Mutations in an antibody Fv modelled against a probable Fe(2+)-trafficking protein

The target was the probable Fe(2+)-trafficking protein of Salmonella paratyphi B.

Target (residues unprefixed): MSRTIFCTYLQRDAEGQDFQLYPGELGKRIYNEISKDAWAQWQHKQTMLINEKKLNMMNAEHRKLLEQEMVSFLFEGKDVHIEGYTPEDKK

Starting Fv (heavy chain H:, light chain L:, each numbered sequentially): VH: QVQLQQSGPRLVRPSQTLSLTCAISGDSVTSIRSRWSWIRQSPSRGLEWLGRTFILGKVENDYAVSVKSRITVNPDTSRNQFTLQLNSVTPEDTALYYCARSDRESKSLAFDYWGQGTLVTVSS VL: QSALTQPASVSGSPGQSITISCTGTSSDVDRFSYVSWYQQHPDKAPKVLLYDLSKRPSGVSSRFSGSKSGNTASLTISGLQAEDQADYHCSSRNSTELLVFGGGTKLTVL

Structure prediction before any mutation:
Amino acid sequence: MSRTIFCTYLQRDAEGQDFQLYPGELGKRIYNEISKDAWAQWQHKQTMLINEKKLNMMNAEHRKLLEQEMVSFLFEGKDVHIEGYTPEDKK
Amino acid sequence: QVQLQQSGPRLVRPSQTLSLTCAISGDSVTSIRSRWSWIRQSPSRGLEWLGRTFILGKVENDYAVSVKSRITVNPDTSRNQFTLQLNSVTPEDTALYYCARSDRESKSLAFDYWGQGTLVTVSS
Amino acid sequence: QSALTQPASVSGSPGQSITISCTGTSSDVDRFSYVSWYQQHPDKAPKVLLYDLSKRPSGVSSRFSGSKSGNTASLTISGLQAEDQADYHCSSRNSTELLVFGGGTKLTVL
Repeated sequence: MSRTIFCTYLQRDAEGQDFQLYPGELGKRIYNEISKDAWAQWQHKQTMLINEKKLNMMNAEHRKLLEQEMVSFLFEGKDVHIEGYTPEDKK
Repeated sequence: QVQLQQSGPRLVRPSQTLSLTCAISGDSVTSIRSRWSWIRQSPSRGLEWLGRTFILGKVENDYAVSVKSRITVNPDTSRNQFTLQLNSVTPEDTALYYCARSDRESKSLAFDYWGQGTLVTVSS
Repeated sequence: QSALTQPASVSGSPGQSITISCTGTSSDVDRFSYVSWYQQHPDKAPKVLLYDLSKRPSGVSSRFSGSKSGNTASLTISGLQAEDQADYHCSSRNSTELLVFGGGTKLTVL
């Protein structure tokens, strides 16, 4: 069950998600516009943010912070700068 | 003001590798909003997009189908430039080569800044 | 192969309006949503005139406008001037490539 979408993050055709993973209207947008590869890149950044800022996912304000960072990363073209981290790796 | 400065003209023999460089000022090759492309122009084929590089979570590349087996486009973060390598050239690769930038905001992937062009001749 | 088709040449007189077409194949309908247009004077790099179908960058005259009907995009130049004499290129995605260019149109101002 493979979907091809035009990924807004990558600006190219890419494999979309199999189903809506994130809830609500934002989740619908992610399902339609964000590829598996782009989602994986966000998940990596999210893990780094959680560890660096010591976020608690049971905390509603921390979840709101992560959602704001997700929108910025996926749709607004901002890199999430993590203190002490430099993205120098190549494929 | 963004400017793209290209290397000078090249004479390359068939089967060799073409290497070109595009230096960037007024922007960064690491900008997450910018996409860095090579485009060539010849009388017989007109404008042809060849490929691009850009850096998001990692280095990303896209290549035109016609050249994807022979092309590499790489960012060079230390010199704020990006390069083209095209392997196994033939006289069909003779063209004027441009580097160009596009902005993530453009849905048509439009090129808002272009280098001056580098004439490449492939001849024995 | 999918390609963008442009007329090879068009001509007009100063003060007139002219239109240059850019037609994708029927297989490109779902992907032919946004087109860019470039002006190229002799011995110069192309310069973007319009992006995202009809948006003008800063510094581009409002005499240049863009539209689309079905699988054909159109560049319209109103109030034609001598300096408009140039080659004009369209570009878009198609079903197989991230970006393709049309064959180009030579505009002659008579």

All structures and binding outcomes reported here were computed predictions, not measurements.

Design 1. Serine was put in place of H:Arg35, which hydrogen-bonded to Gln11, and histidine in place of H:Leu109, which packed against it. Predicted binding dropped below the baseline, initially the starting Fv. No reliable pose emerged, possibly because Gln11 lost two partners.

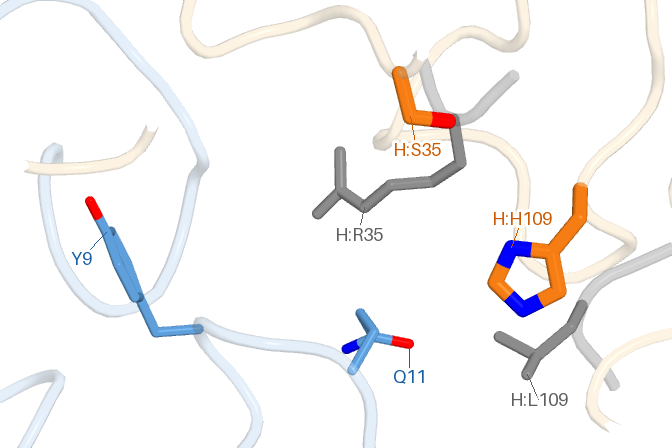
Serine at H:35 and histidine at H:109 near Tyr9 and Gln11 (old side chains gray, new orange, target blue). Each close-up shows one of several predicted models, with close polar atoms joined by dashes; the text follows the consensus of the predictions, so the two can differ.

Design 2. Glutamine stood in place of H:Asp103, which grazed Gln11, and tyrosine in place of L:Leu98, which contacted Arg12. The pair destabilized the modelled complex. Placement was uncertain, though the larger ring may have crowded the interface.

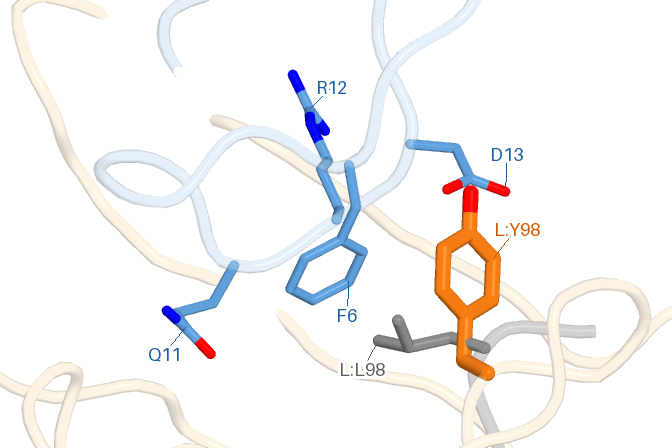
Tyrosine at L:98 with Phe6, Gln11, Arg12 and Asp13.

Design 3. Tyrosine went in place of H:Glu60, and isoleucine in place of H:Arg104. The glutamate had contacted Leu10 and Gln41 and salt-bridged Arg12, but lay near Asp37; the arginine had touched Tyr9, Gln11, Leu74 and Gly77. Predicted affinity moved upward, and this became the baseline. H:Tyr60 packed against Leu10 and Arg12 and hydrogen-bonded to Asp37 and Gln41, while H:Ile104 kept all the arginine's partners except Leu74. Relief of repulsion from Asp37 plausibly helped, although neither mutation was isolated.

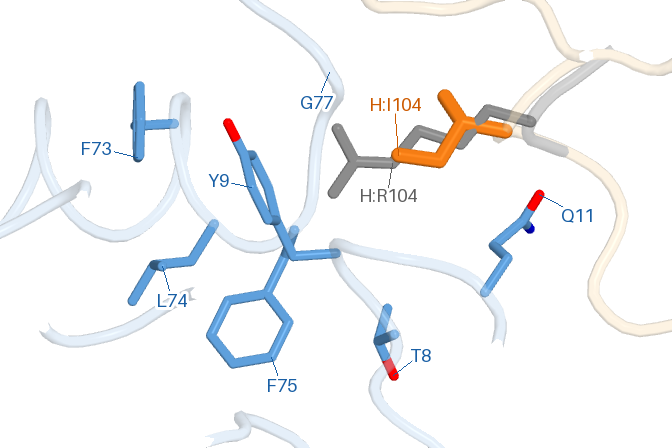
Isoleucine at H:104 with Tyr9, Gln11, Leu74 and Gly77.

Design 4. Serine was placed at H:Gly57 and histidine at L:Asn94, neither of which had held a steady contact. Predicted recognition was intact but no better, so neither was kept. H:Ser57 hydrogen-bonded to Gln41 and touched Asp89, gains perhaps offset by H:Leu56 losing its Gln41 bond.

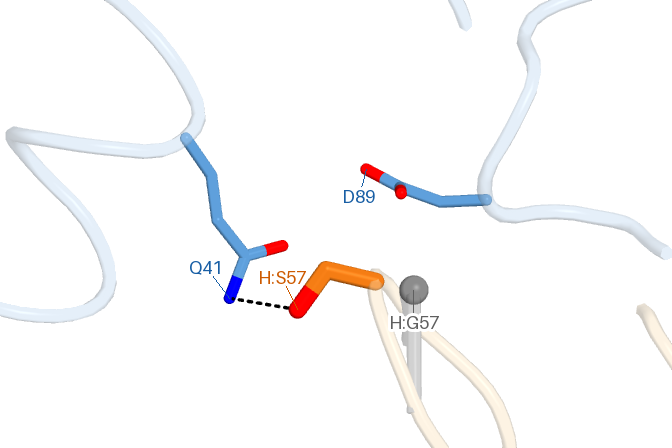
Serine at H:57 with Gln41 and Asp89.

Design 5. Glutamate returned in place of H:Tyr60, the partner of Asp37 and Gln41, with aspartate in place of H:Ile104, which lay against Tyr9, Gln11 and Gly77. Predicted binding dropped sharply, leaving no dependable pose. The carboxylates probably suited neither the packing nor nearby Asp37 and Glu76.

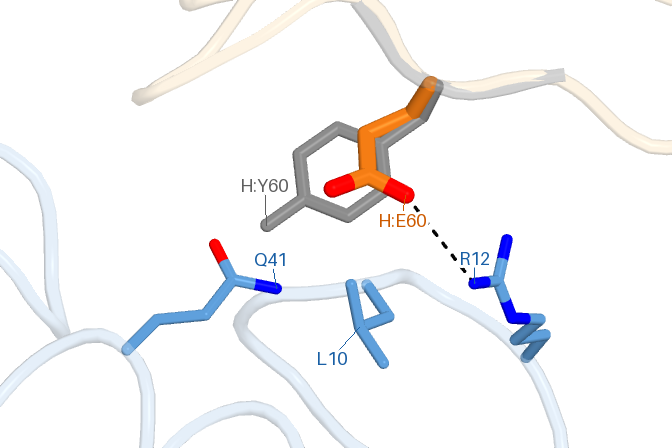
Glutamate at H:60 with Leu10, Arg12 and Gln41, old binder superposed.

Design 6. Tyrosine stood in place of H:Arg33, which bonded to the Glu76 backbone, and threonine in place of H:Lys107, which brushed Gln11. This greatly destabilized the predicted complex. Docking was unresolved, but removing two positive charges may have weakened attraction to the target's acidic residues.

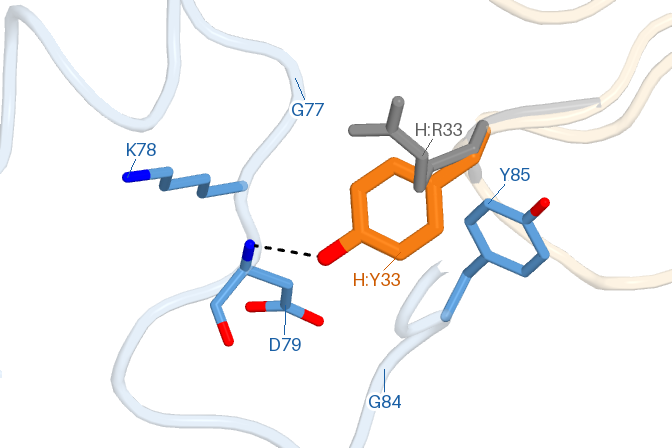
Tyrosine at H:33 with Gly77, Lys78, Asp79 and Tyr85, old binder superposed.

Design 7. Asparagine went in place of H:Ile104, beside Tyr9, Gln11 and Gly77, and tryptophan in place of L:Arg93, which rested on Phe6. Computed affinity moved downward. The asparagine bonded to the Tyr9 backbone, and the tryptophan covered Phe6, Arg12 and Asp13. Backbone bonds from H:104 and H:Ser106 to Gln11 disappeared, perhaps outweighing those additions.

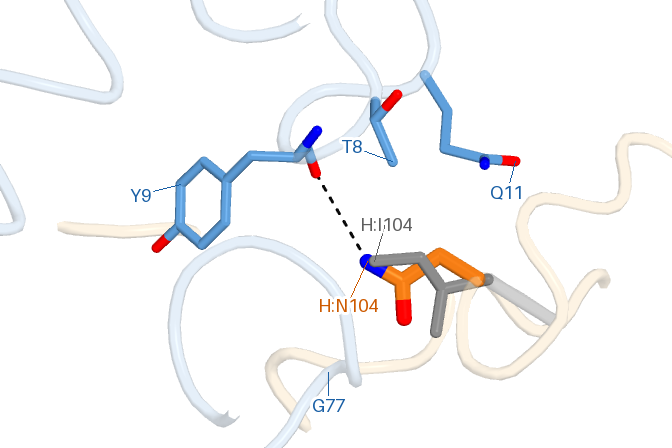
Asparagine at H:104 with Thr8, Tyr9, Gln11 and Gly77.

Design 8. Aspartates stood in place of H:Ile32 (against Lys78 and Asp79) and H:Tyr60 (bonded to Asp37 and Gln41), asparagine in place of H:Arg33 (bonded to Glu76), and isoleucine in place of L:Leu98 (grazing Phe6 and Gln11). Predicted recognition was much poorer, without a credible pose. Repulsion from Asp37 and Asp79 was one possible cause.

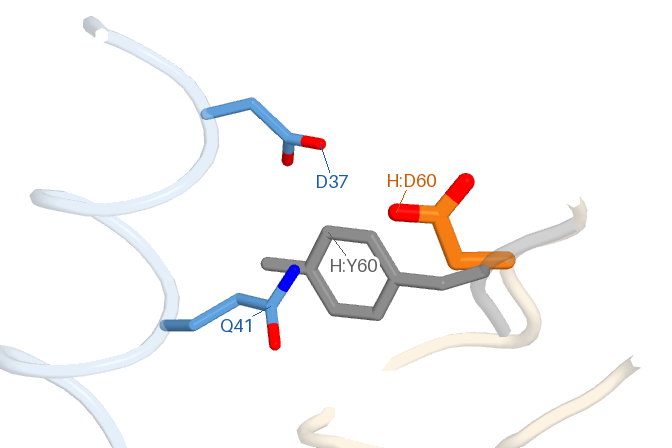
Aspartate at H:60 with Asp37 and Gln41, old binder superposed.

Design 9. Leucine went in place of H:Ile104, which contacted Tyr9, Gln11 and Gly77, again with tryptophan in place of L:Arg93, beside Phe6. Predicted binding dropped. The leucine touched Gln11 and Glu76, but the same two backbone bonds vanished as in design 7. Either isoleucine's branching mattered beyond hydrophobicity, or the shared tryptophan was unfavorable.

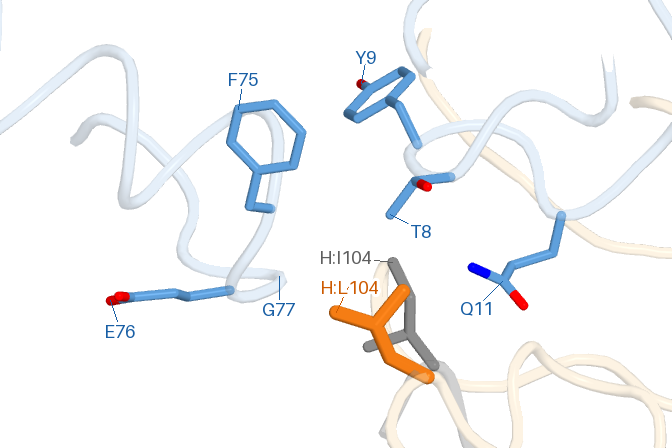
Leucine at H:104 with Tyr9, Gln11, Glu76 and Gly77.

Design 10. Serine stood in place of H:Ile32, which contacted Lys78 and Asp79, and leucine in place of L:Arg31, which salt-bridged Asp13. The pair left predicted complex stability about unchanged and was not kept. The serine bonded to the Gly77 backbone and the salt bridge disappeared, suggesting that the old contacts were dispensable or compensated.

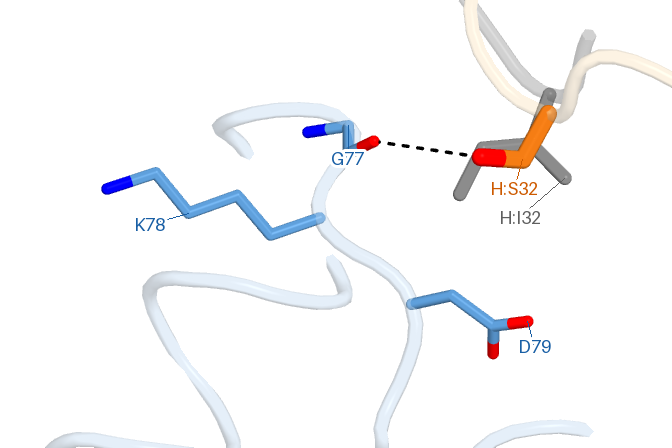
Serine at H:32 with Gly77, Lys78 and Asp79.

Design 11. Leucine went in place of H:Phe54 and glycine in place of H:Tyr60, rings that met Leu10 and Arg12 lightly and closely, respectively. Lysines went in place of L:Arg31 (paired with Asp13) and L:Arg93 (against Phe6). Predicted affinity moved steeply downward. No trustworthy pose remained, plausibly because Leu10 lost its aromatic cover.

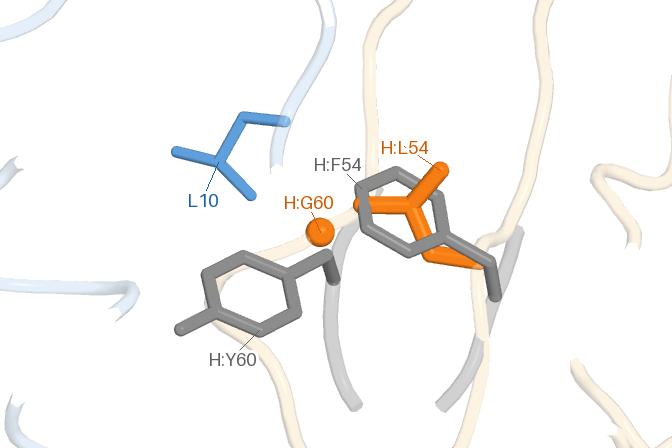
Glycine at H:60 and leucine at H:54 with Leu10, old binder superposed.

Design 12. Asparagine stood in place of H:Arg33 and glycine in place of H:Arg35, which had bonded to the Glu76 and Tyr9 backbones, respectively. Modelled recognition was far poorer, and placement uncertain. The shorter residues presumably could not reach those carbonyls.

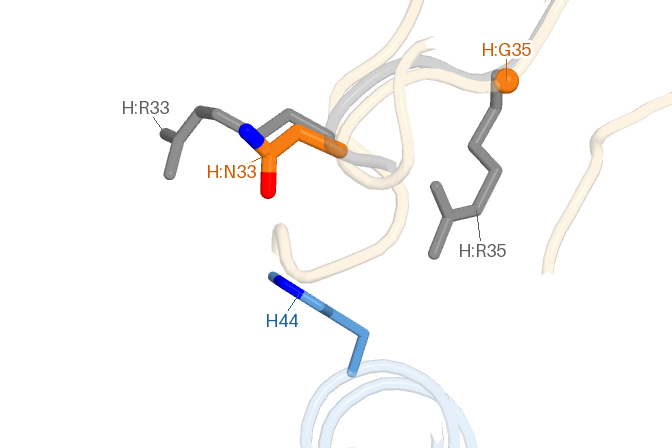
Asparagine at H:33 and glycine at H:35 with His44, old binder superposed.

Design 13. Phenylalanine went in place of H:Lys58 (grazing Asp37), leucine in place of H:Asp103 (grazing Gln11), arginine in place of H:Ile104 (against Tyr9, Gln11 and Gly77), and histidine in place of noncontacting L:Asn94. Predicted binding dropped sharply, with no reliable pose to explain it. Arginine had fitted the starting interface, so that reversion seemed an insufficient cause.

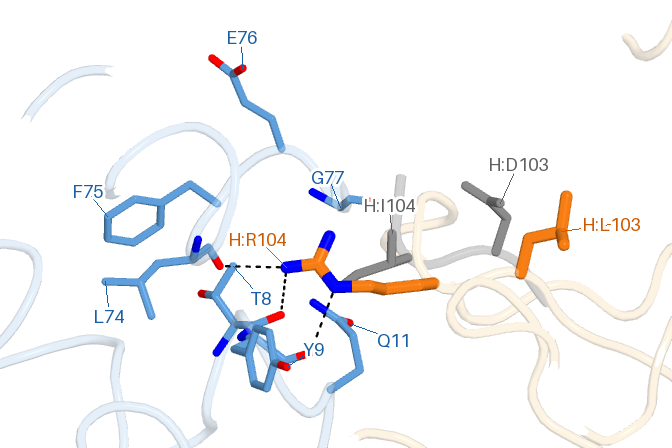
Arginine at H:104 and leucine at H:103 with Tyr9, Gln11 and Glu76.

Design 14. Serine stood in place of H:Leu56, which packed against Tyr9 and Leu10, and tyrosine in place of H:Lys107, which skimmed Gln11. These destabilized the computed complex, whose geometry was uncertain. Serine may have been too small and polar for that hydrophobic patch.

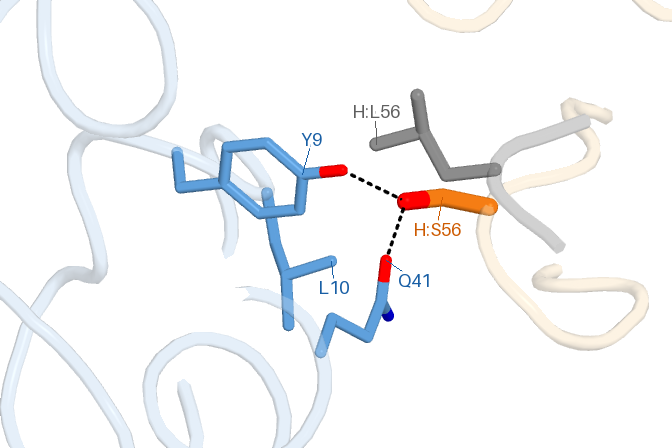
Serine at H:56 with Tyr9, Leu10 and Gln41.

Design 15. Asparagine went in place of H:Ile32, beside Lys78 and Asp79, and serine in place of H:Leu109, against Gln11. Predicted affinity probably moved downward. The asparagine reached Ile82 and H:Arg33 switched from Glu76 to Tyr85, while the serine scarcely met Gln11, a possibly costly loss of packing.

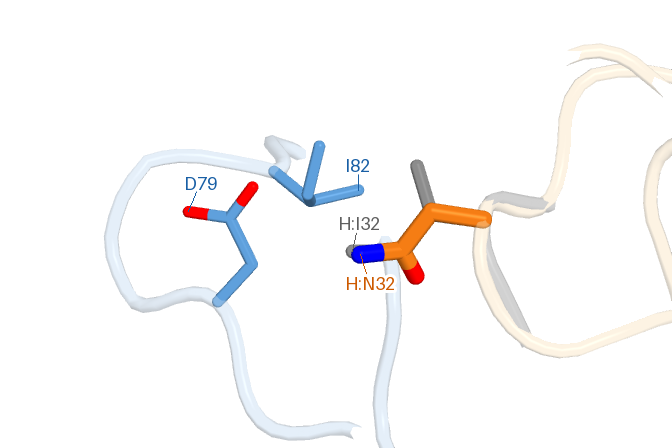
Asparagine at H:32 with Asp79 and Ile82, old binder superposed.

Design 16. Glycine stood in place of H:Ile32 (against Lys78 and Asp79), threonine and lysine in place of noncontacting H:Ser102 and H:Glu105, respectively, and lysine in place of L:Arg31 (paired with Asp13). Predicted recognition was better, and all four entered the baseline. H:Lys105 packed against Glu76, L:Lys31 kept the salt bridge, and the other two made only faint contacts. H:Arg35 and H:Asp103 gained bonds to Gln11. These bonds and the charge reversal beside Glu76 may have contributed, though no mutation was isolated.

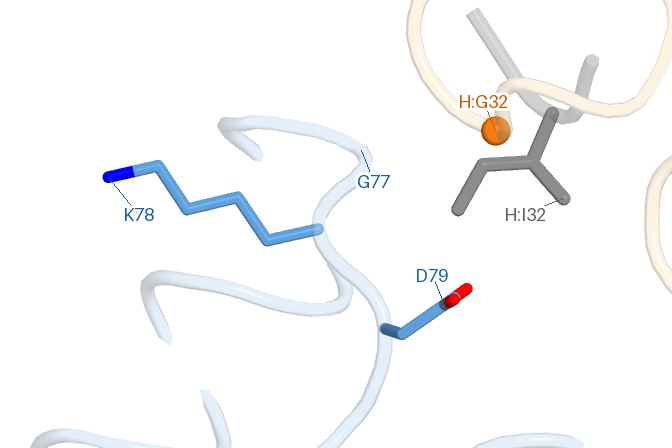
Glycine at H:32 with Gly77, Lys78 and Asp79.

Design 17. Valine went in place of H:Leu56, on Tyr9 and Leu10, and tryptophan in place of H:Lys105, on Glu76. Predicted binding dropped. The valine kept both partners, but the tryptophan found none. The pose shifted, breaking the bonds from H:Arg35 to Gln11 and H:Tyr60 to Gln41, which may explain the decline.

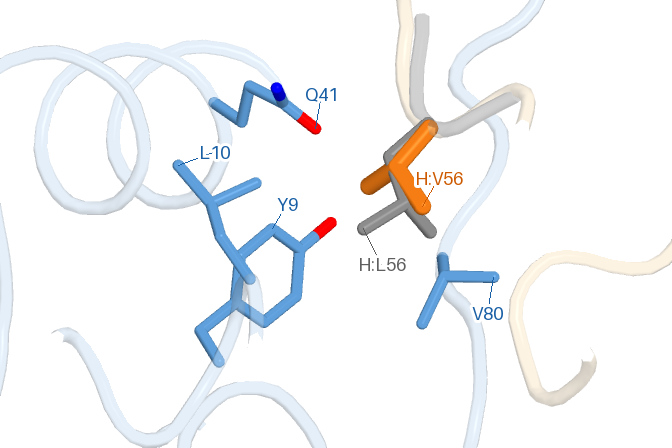
Valine at H:56 with Tyr9, Leu10, Gln41 and Val80, old binder superposed.

Design 18. Isoleucine stood in place of noncontacting H:Val29, and serine in place of H:Gly57, which brushed Gln41. The pair greatly stabilized the predicted complex and joined the baseline. H:Ser57 packed against and hydrogen-bonded to Gln41, whereas H:Ile29 made no steady contact. Because this serine had brought no net gain in design 4, its contacts alone did not explain the result; loop support from H:Ile29 or the newer baseline may have mattered.

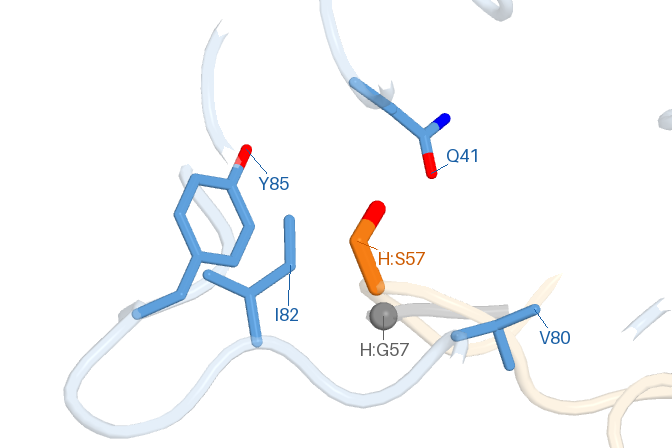
Serine at H:57 with Gln41, Val80, Ile82 and Tyr85, old binder superposed.

Design 19. Glutamate went in place of H:Ile104, which contacted Gln11 and Glu76, and threonine in place of L:Arg93, against Phe6. Expected affinity moved far downward, and no convincing pose formed. Repulsion from Glu76 and lost Phe6 packing were both plausible causes.

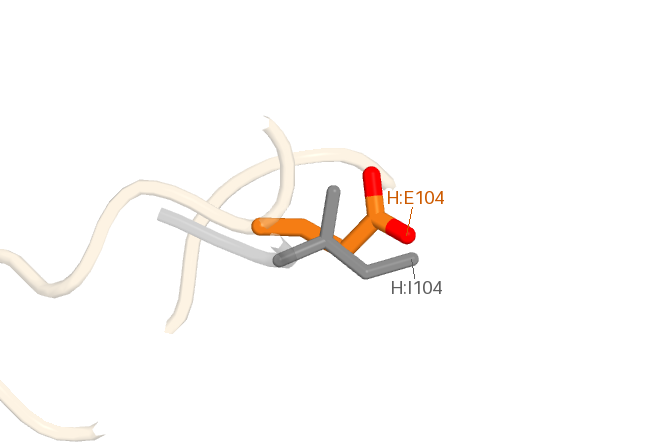
Glutamate at H:104, old binder superposed.

Design 18 was the best overall, combining the mutations of designs 3, 16 and 18, and was predicted to bind far better than the starting Fv.

Final sequence: VH: QVQLQQSGPRLVRPSQTLSLTCAISGDSITSGRSRWSWIRQSPSRGLEWLGRTFILSKVYNDYAVSVKSRITVNPDTSRNQFTLQLNSVTPEDTALYYCARTDIKSKSLAFDYWGQGTLVTVSS VL: QSALTQPASVSGSPGQSITISCTGTSSDVDKFSYVSWYQQHPDKAPKVLLYDLSKRPSGVSSRFSGSKSGNTASLTISGLQAEDQADYHCSSRNSTELLVFGGGTKLTVL

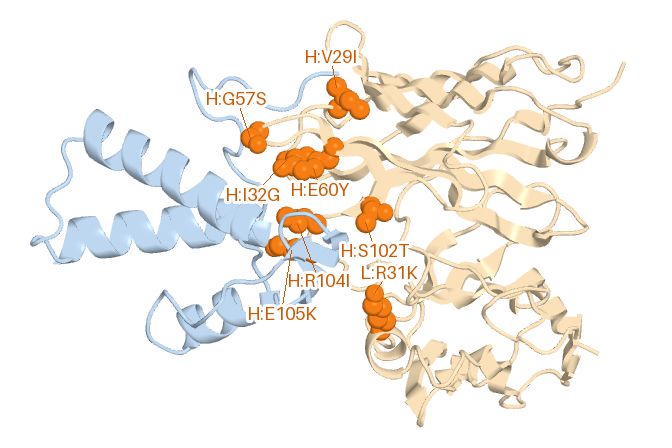
The final complex, with target pale blue, binder pale orange and side chains differing from the start as orange spheres.

The predictions favored a binder centred on the target's Tyr9 to Asp13 segment. Gln11 was held by arginines at H:35 and H:52, leucine at H:109, and backbone bonds from H:103, H:104 and H:106. In the second heavy-chain loop, they favored hydrophobic residues at H:54 and H:56 over Leu10 and Tyr9, tyrosine at H:60 bonding to Asp37 and Gln41, and serine at H:57, alongside H:Ile29. Isoleucine at H:104 and lysine at H:105 suited Glu76, while H:Asp62 paired with Arg12, L:Lys31 paired with Asp13, and L:Arg93 covered Phe6. Small residues were tolerated at H:32.

The predictions disfavored designs with acidic residues at H:60 or H:104, serine at H:56 or H:109, or loss of arginine at H:33, H:35 or L:93. Since mutations always came in combination, these preferences for individual positions remained inferences.